# Tuning a nanobody against a YCII-related protein

The target is a YCII-related domain-containing protein from Actinomycetes.

Target sequence: MPRFMGFVRMEEGIGTPPQALFDAMDAHIGERAAKGVFLDGGGLYGTEDAVNFVVRQGEVSRVDGPYAEAKEVVGGWAIMQYDTLEEAVADQREFAELHAKYWPEATVVATLRQISTGPEAPGD

Starting nanobody, numbered sequentially rather than by an antibody scheme: QLQLVESGGGLVQAGGSMRLSCAASGTIFIDEMGWHRQAPGKQRELVAKIRGGSTDYDDSVKGRFTISRDNTKNTVYLQMNSLKVEDTAVYYCAAEYSFPYIKEYWGQGTQVTVSS

Computed backbone of the complex, before any changes:
């Protein structure tokens, strides 16, 4: 079954979502978990403790957070499975609409990317 | 809305034992649960936390306190043995809701008083 990674991305320092959004997300995700659609997920702390190793021209350097003036950071992630891309897109749209309804002042990007299934078998 | 309901506090003599309970309502995404305490005139401090099967304890309670969790009831317990007068504090249950945004929830607190 195709798997997808979802991300929520926002400007660092955007604040805490309203409780109404937390309640709506809990219901939405709980329904998907019960159906086996939502497999795993989590939130990420801010970039203050982030660690980056930058590789450039064969050299490795370490650049730690916080990210100066970052306009977009990943706040949360999910792994989901659906029979089709269309189903995944529909659920991601619904998740985004919860944000529009309960947190209209925020700018949040709900990104959906399919997880690689590896190379296809030869001769199919 | 997630709510945390604590129980089990009270008065106990030094050297005694007590068990605290905290039940969380209504969510599947409580990653971490734990206990903090606040003694008079002090800042709130971590006592113990549990995430999955992993536990972490403040050094002052290691070997005396045990945290455990019943995921089927979304309930965390703190077994406190060999209690000392220094353990006297208000004990707060805490939970972290962590998807896709992080939010901490706190109980109302329960008083534990250890008399000498």
């Amino acid at each position: 079954m195709p798997r997808f990674m979802g991300f929520v991305r926002m400007e660092e320092g955007i604040g805490t979502p309203p409780q109404a959004l937390f309640d709506a997300m809990d219901a939405h995700i709980g329904e998907r978990a019960a159906k086996g659609v939502f497999l795993d997920g989590g939130g990420l702390y801010g970039t203050e403790d982030a660690v980056n190793f930058v590789v450039r021209q064969g050299e490795v350097s370490r650049v730690d957070g916080p990210y100066a003036e970052a306009k977009e950071v990943v706040g949360g992630w999910a792994i989901m499975q659906y029979d089709t891309l269309e189903e995944a897109v529909a659920d991601q749209r619904e998740f985004a609409e919860l944000h529009a309804k309960y947190w209209p002042e925020a700018t949040v990007v709900a990104t959906l990317r399919q997880i690689s299934t590896g190379p296809e078998a030869p001769g199919d | 809305q997630l709510q945390l309901v604590e129980s089990g506090g009270g008065l106990v003599q030094a050297g005694g034992s007590m068990r605290l309970s905290c039940a969380a309502s209504g969510t599947i995404f409580i990653d971490e649960m734990g206990w903090h305490r606040q003694a008079p005139g002090k800042q709130r401090e971590l006592v113990a936390k549990i995430r999955g099967g992993s536990t972490d304890y403040d050094d002052s309670v290691k070997g005396r306190f045990t945290i455990s969790r019943d995921n089927t009831k979304n309930t965390v317990y703190l077994q406190m043995n060999s209690l000392k007068v220094e353990d006297t504090a208000v004990y707060y249950c805490a939970a972290e809701y962590s998807f896709p945004y992080i939010k901490e929830y706190w109980g109302q607190g329960t008083q534990v008083t250890v008399s000498s």

All structures and binding effects here are predictions from modelled interfaces, not measurements.

## 1. I to K at position 28

The nanobody's I28, in CDR1, rests against target G30. Swapping it for lysine is predicted to be neutral, so the starting design stays. K28 touches target A33 instead, which suggests that one minor contact can stand in for another here.

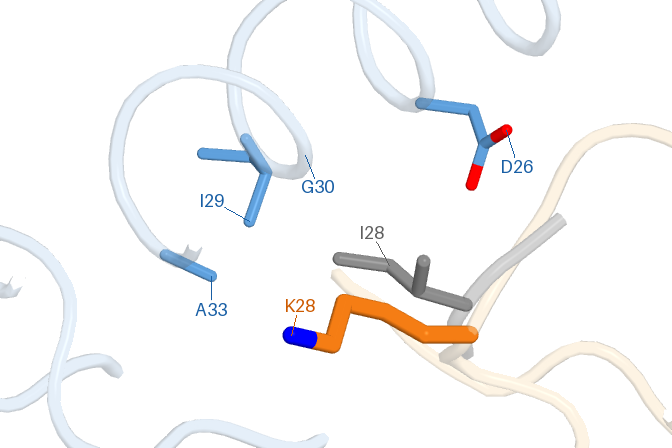
I to K at position 28 near target G30 and A33, with the old side chain gray, the new one orange and target residues blue. Only one of the repeated predictions is pictured each time, with dashes for its possible hydrogen bonds; only those that persist from model to model count as bonds in the text.

## 2. K to Q at position 103

In CDR3, K103 hydrogen-bonds to target Q19 and lies against target F22. Glutamine is expected to leave affinity about the same and is not adopted. Q103 keeps the F22 contact but loses the hydrogen bond, so that bond probably contributes little.

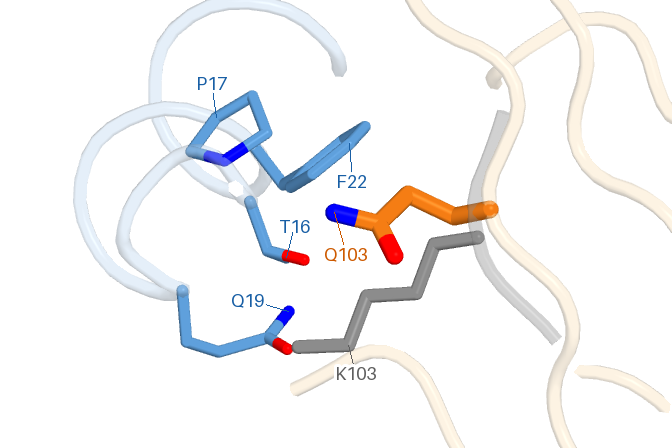
K to Q at position 103, beside target Q19 and F22.

## 3. Y to Q at position 101

Y101 of CDR3 sits among target V8, M10, P17, F22, M25, H99 and W103, with a hydrogen bond to H99. The swap to glutamine is computed to be unfavorable, and tyrosine stays. The model cannot place this variant reliably. A smaller, polar side chain is probably a poor substitute for an aromatic ring in this largely hydrophobic pocket.

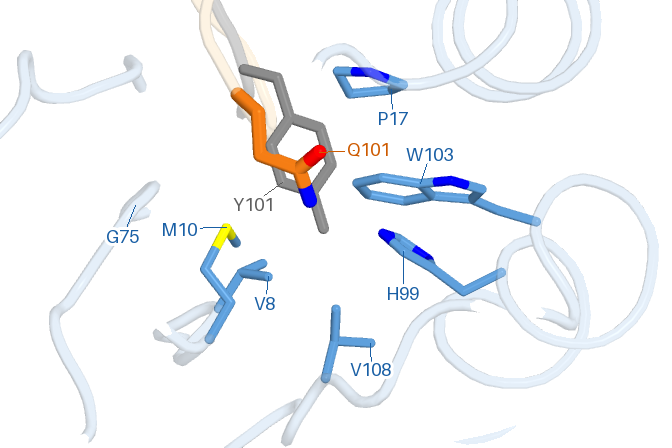
Y to Q at position 101, with target V8, M10, P17, H99 and W103.

## 4. F to V at position 99

F99, also in CDR3, touches target I29, F38, G41, G42, W77 and A78. With valine, the nanobody is more likely to bind, by the model, and this becomes the best design so far.

V99 gives up W77 and A78 but keeps the rest, while the neighboring binder residue P100 gains contact with target G76. A smaller hydrophobic side chain may let the loop settle more comfortably against the target's strands.

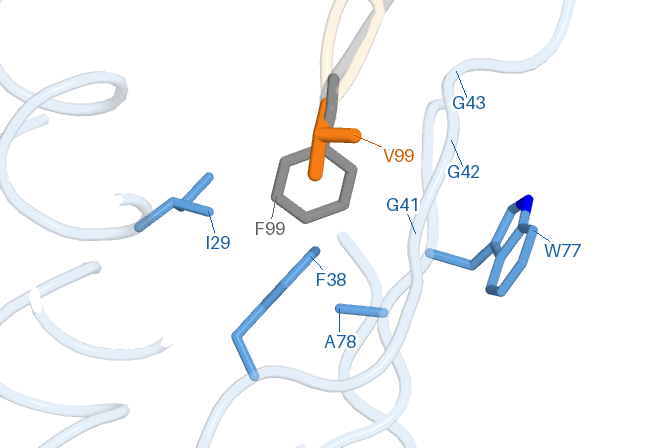
F to V at position 99, with target I29, F38, W77 and A78.

## 5. P to Y at position 100

The binder's P100 now contacts target V8, M25, G76 and F95. Tyrosine here is expected to enhance affinity, and it is carried forward alongside V99.

Y100 nestles against target G6, F7, V8, I29, W77, A78 and F95, and its backbone hydrogen-bonds to the backbones of target G42 and G76. The benefit could come both from the ring filling more space and from the backbone NH, a hydrogen-bond donor that proline lacks.

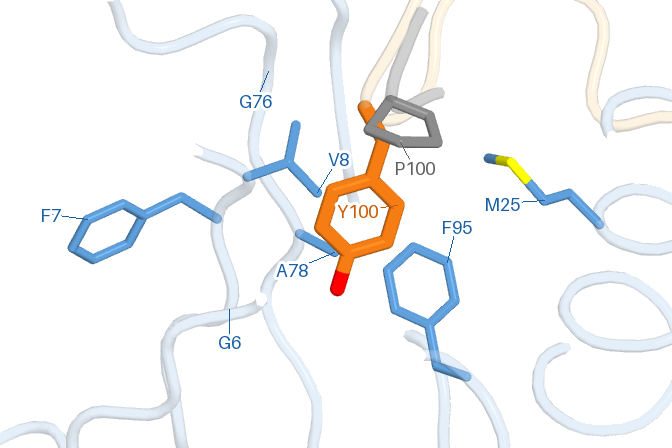
P to Y at position 100, among target F7, V8, G76, A78 and F95.

## 6. T to F at position 27 and V to I at position 99

T27 in CDR1 hydrogen-bonds to target D26, while the binder's V99 touches target I29, F38 and G41. The pair is predicted to be beneficial, and both swaps join the best design so far.

F27 trades hydrogen bonding for packing against F22 and D26 on a target helix, and I99 keeps valine's partners. Broader nonpolar coverage may explain the gain, though this variant alone cannot credit either swap.

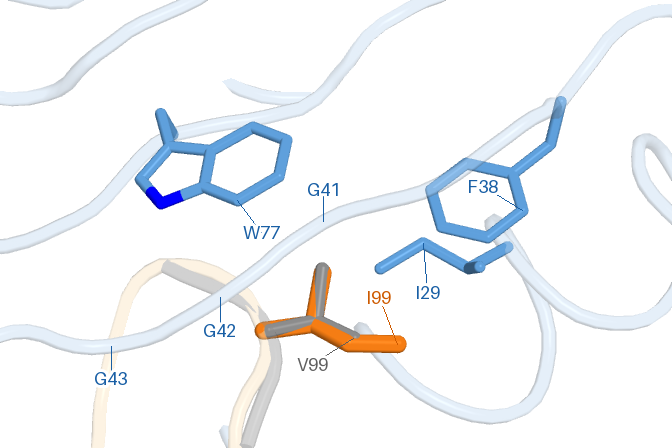
V to I at position 99, facing target I29, F38 and G41.

## 7. D to S at position 31

D31 in CDR1 makes no lasting contact with the target. Serine is computed to make little difference, so aspartate remains. S31 does not engage the target either, which probably explains why losing the charge goes unnoticed.

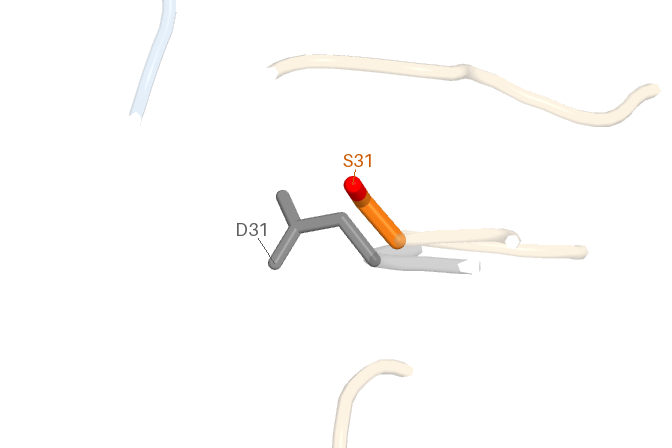
D to S at position 31, with no target residue near enough to draw.

## 8. I to K at position 99 and Y to N at position 101

The binder's I99 lies on target I29, F38 and G41, and its Y101 fills the pocket around target M10, H99 and W103. Together the swaps are predicted to be strongly deleterious, and neither is kept.

No trustworthy binding pose emerges. Putting a charge on a hydrophobic patch and removing a pocket-filling ring could each be costly, but their effects cannot be separated here.

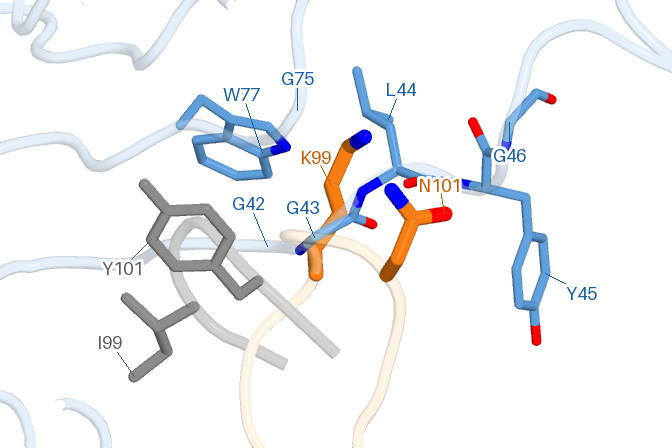
I to K at position 99 and Y to N at position 101, overlaid on the earlier design's pose near target G42, G43 and W77.

## 9. Y to N at position 101 and I to L at position 102

This variant replaces the binder's pocket residue Y101 along with I102, which lies along target G43, L44 and Y45. It is far inferior by the score and is dropped.

The model finds no dependable placement for it. Since glutamine at 101 is also unfavorable, the missing ring is the likelier culprit, although leucine's different shape may contribute.

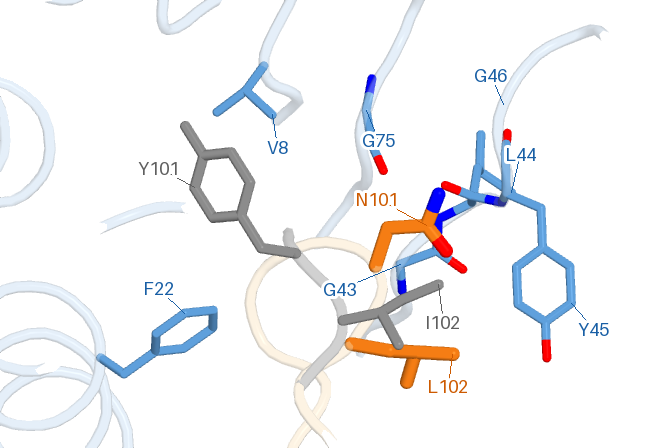
Y to N at position 101 and I to L at position 102, overlaid on the earlier design's pose near target G43, L44 and Y45.

## 10. R to M at position 51

R51 belongs to CDR2 and has no consistent partner on the target. Predicted affinity hardly moves with methionine, and the best design so far is unchanged. M51 finds no steady partner either, suggesting that this position lies outside the working interface.

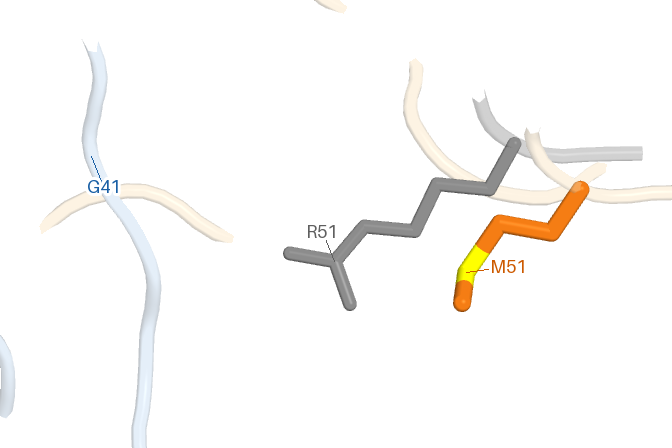
R to M at position 51, with target G41.

## 11. F to I at position 27 and Y to D at position 105

The binder's F27 leans on target F22 and D26, while Y105 in CDR3 both packs against and hydrogen-bonds to target Q19. These swaps are expected to reduce affinity, so both rings stay.

I27 reaches only D26, and D105 just grazes Q19. Shorter side chains seem to cover this target helix less well, though either swap could be responsible.

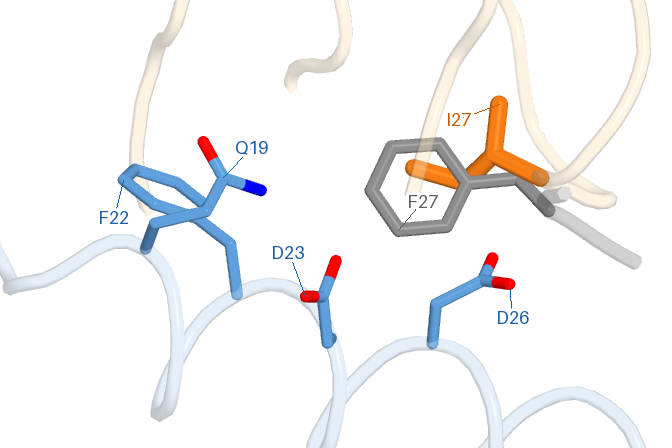
F to I at position 27, alongside target F22, D23 and D26.

## 12. Y to R at position 97

Y97 in CDR3 rests against target F22 and D26. Arginine is computed to be favorable and enters the best design so far.

R97 still touches F22 and now forms a salt bridge with D26. Nearby, the binder's F27 gains target I29, while its I28 loses contact with the helix. Arginine probably suits this spot because its long stem can pack beside a ring while its positive tip pairs with the acid.

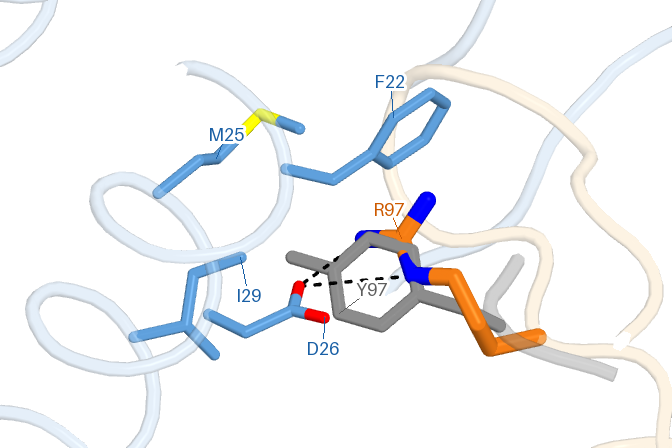
Y to R at position 97, next to target F22 and D26.

## 13. I to V at position 99

The binder's I99, still on target I29, F38 and G41, goes back to valine. The result is about equal by the score, and isoleucine is retained.

V99 touches the same residues, so either branched side chain appears adequate. This hints that F27 supplies the gain in variant 6, although position 97 has changed since then.

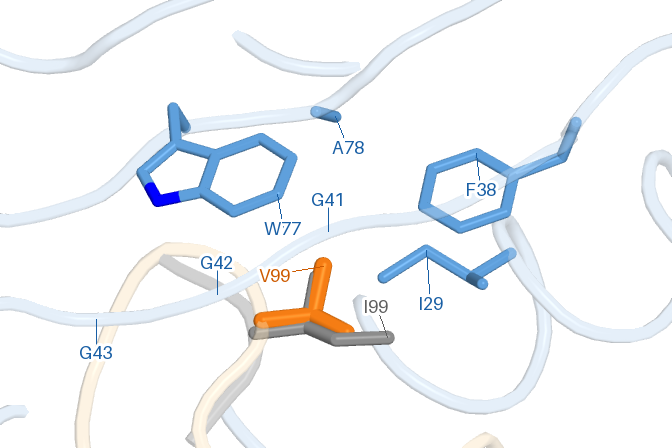
I to V at position 99, near target I29, F38 and G41.

## 14. Y to T at position 100

The binder's Y100 contacts target F7, V8, M25, I29, W77, A78 and F95, with backbone hydrogen bonds to target G42 and G76. Threonine is expected to reduce affinity sharply and is set aside.

T100 preserves the backbone bonds but packs against only V8 and F95. Backbone pairing is apparently not enough without a side chain that fills the pocket.

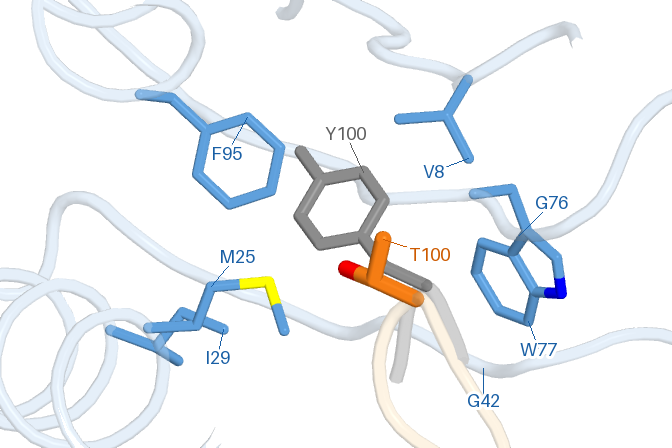
Y to T at position 100, with target V8, G42, G76 and F95.

## 15. Y to F at position 100

This swap removes just the hydroxyl from the binder's Y100, in its pocket by target V8, A78 and F95. By the model, the variant is less likely to bind, so tyrosine stays.

F100 keeps all of tyrosine's contacts and adds packing against target G6 and G76. The hydroxyl seems to matter, but the contacts do not explain why.

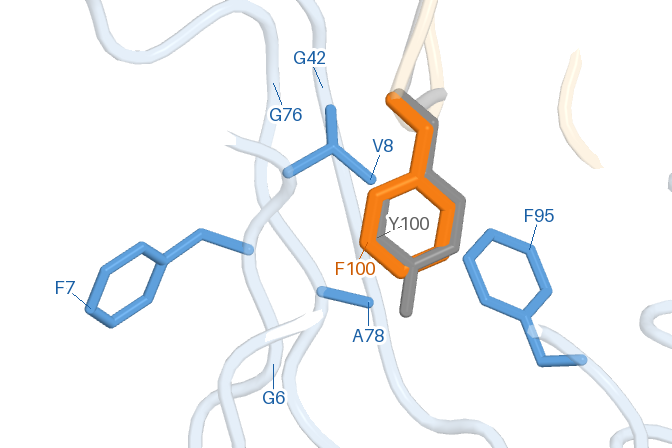
Y to F at position 100, among target G6, V8, G76, A78 and F95.

## 16. Y to V at position 100

Here valine replaces the binder's Y100, whose ring reaches target F7, W77 and A78 as well as M25 and I29. The swap is computed to be highly unfavorable and is not kept.

V100 packs against only target V8, M25 and F95, and loses the backbone bond to G76. Like threonine, it is probably too small for the pocket, even though it is hydrophobic.

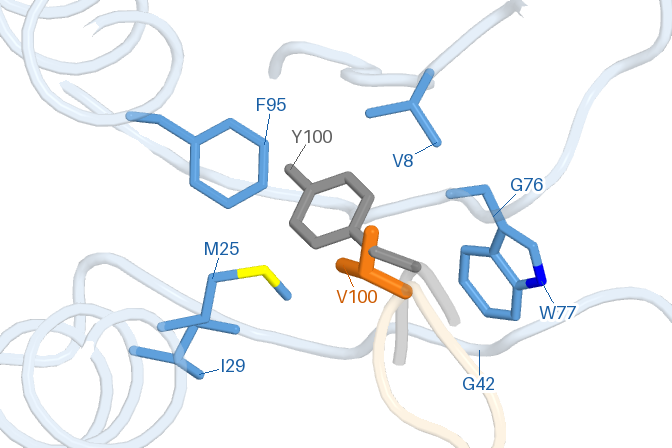
Y to V at position 100, with target V8, M25, G76 and F95.

## 17. F to I at position 27 and Y to R at position 100

The binder's F27 sits on target D26 and I29, and its Y100 occupies the pocket around target V8 and F95. This combination is much less likely to bind, by the model, and both swaps are discarded.

I27 only brushes D26. R100 keeps the backbone bonds and hydrogen-bonds to target Q92, but loses target F7, V8, M25 and I29. Burying a charge in place of a ring is a plausible cost, though the change at 27 may share the blame.

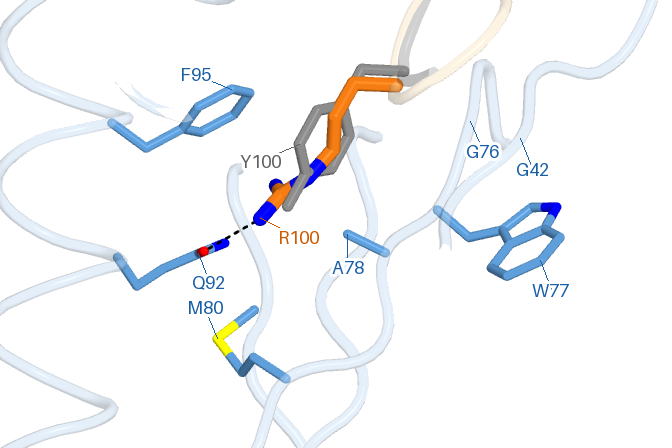
Y to R at position 100, near target W77, A78, Q92 and F95.

## What this target wants from a binder

The best design overall is variant 12: QLQLVESGGGLVQAGGSMRLSCAASGFIFIDEMGWHRQAPGKQRELVAKIRGGSTDYDDSVKGRFTISRDNTKNTVYLQMNSLKVEDTAVYYCAAERSIYYIKEYWGQGTQVTVSS

It carries T to F at position 27, Y to R at position 97, F to I at position 99 and P to Y at position 100. It is far superior to the start by the score, and its predicted interface is moderately confident.

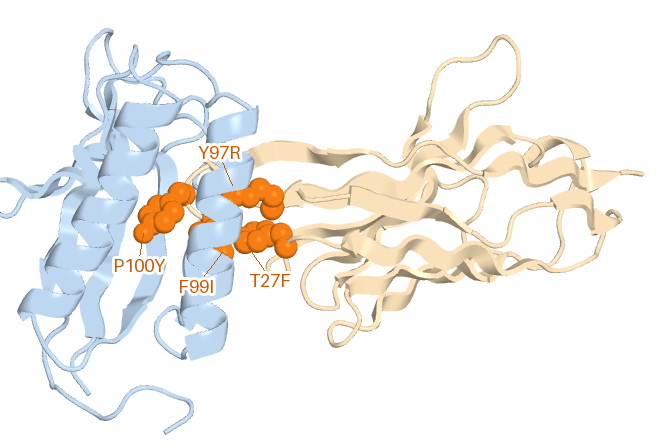
The final complex, with the target pale blue, the nanobody pale orange and side chains that differ from the start as orange spheres.

The predictions favor an interface carried by CDR3, with tyrosines at 100 and 101 filling hydrophobic pockets between the target's strands and helices. Backbone hydrogen bonds, from binder S98 to target G43 and from binder Y100 to target G42 and G76, tie the loop to the target's sheet.

Around this core, they favor a compact hydrophobic residue at 99, either isoleucine or valine, against target I29 and F38, and arginine at 97 to pair with target D26. Aromatic residues at 27 and 105 also look useful along the target helix, though that evidence comes from paired swaps. The swaps tried at 28, 31, 51 and 103 make little predicted difference.

The predictions argue against small side chains at 100, against removing even that tyrosine's hydroxyl, and against smaller polar residues at 101. Positive charges at 99 or 100, tested only alongside other swaps, also look best avoided.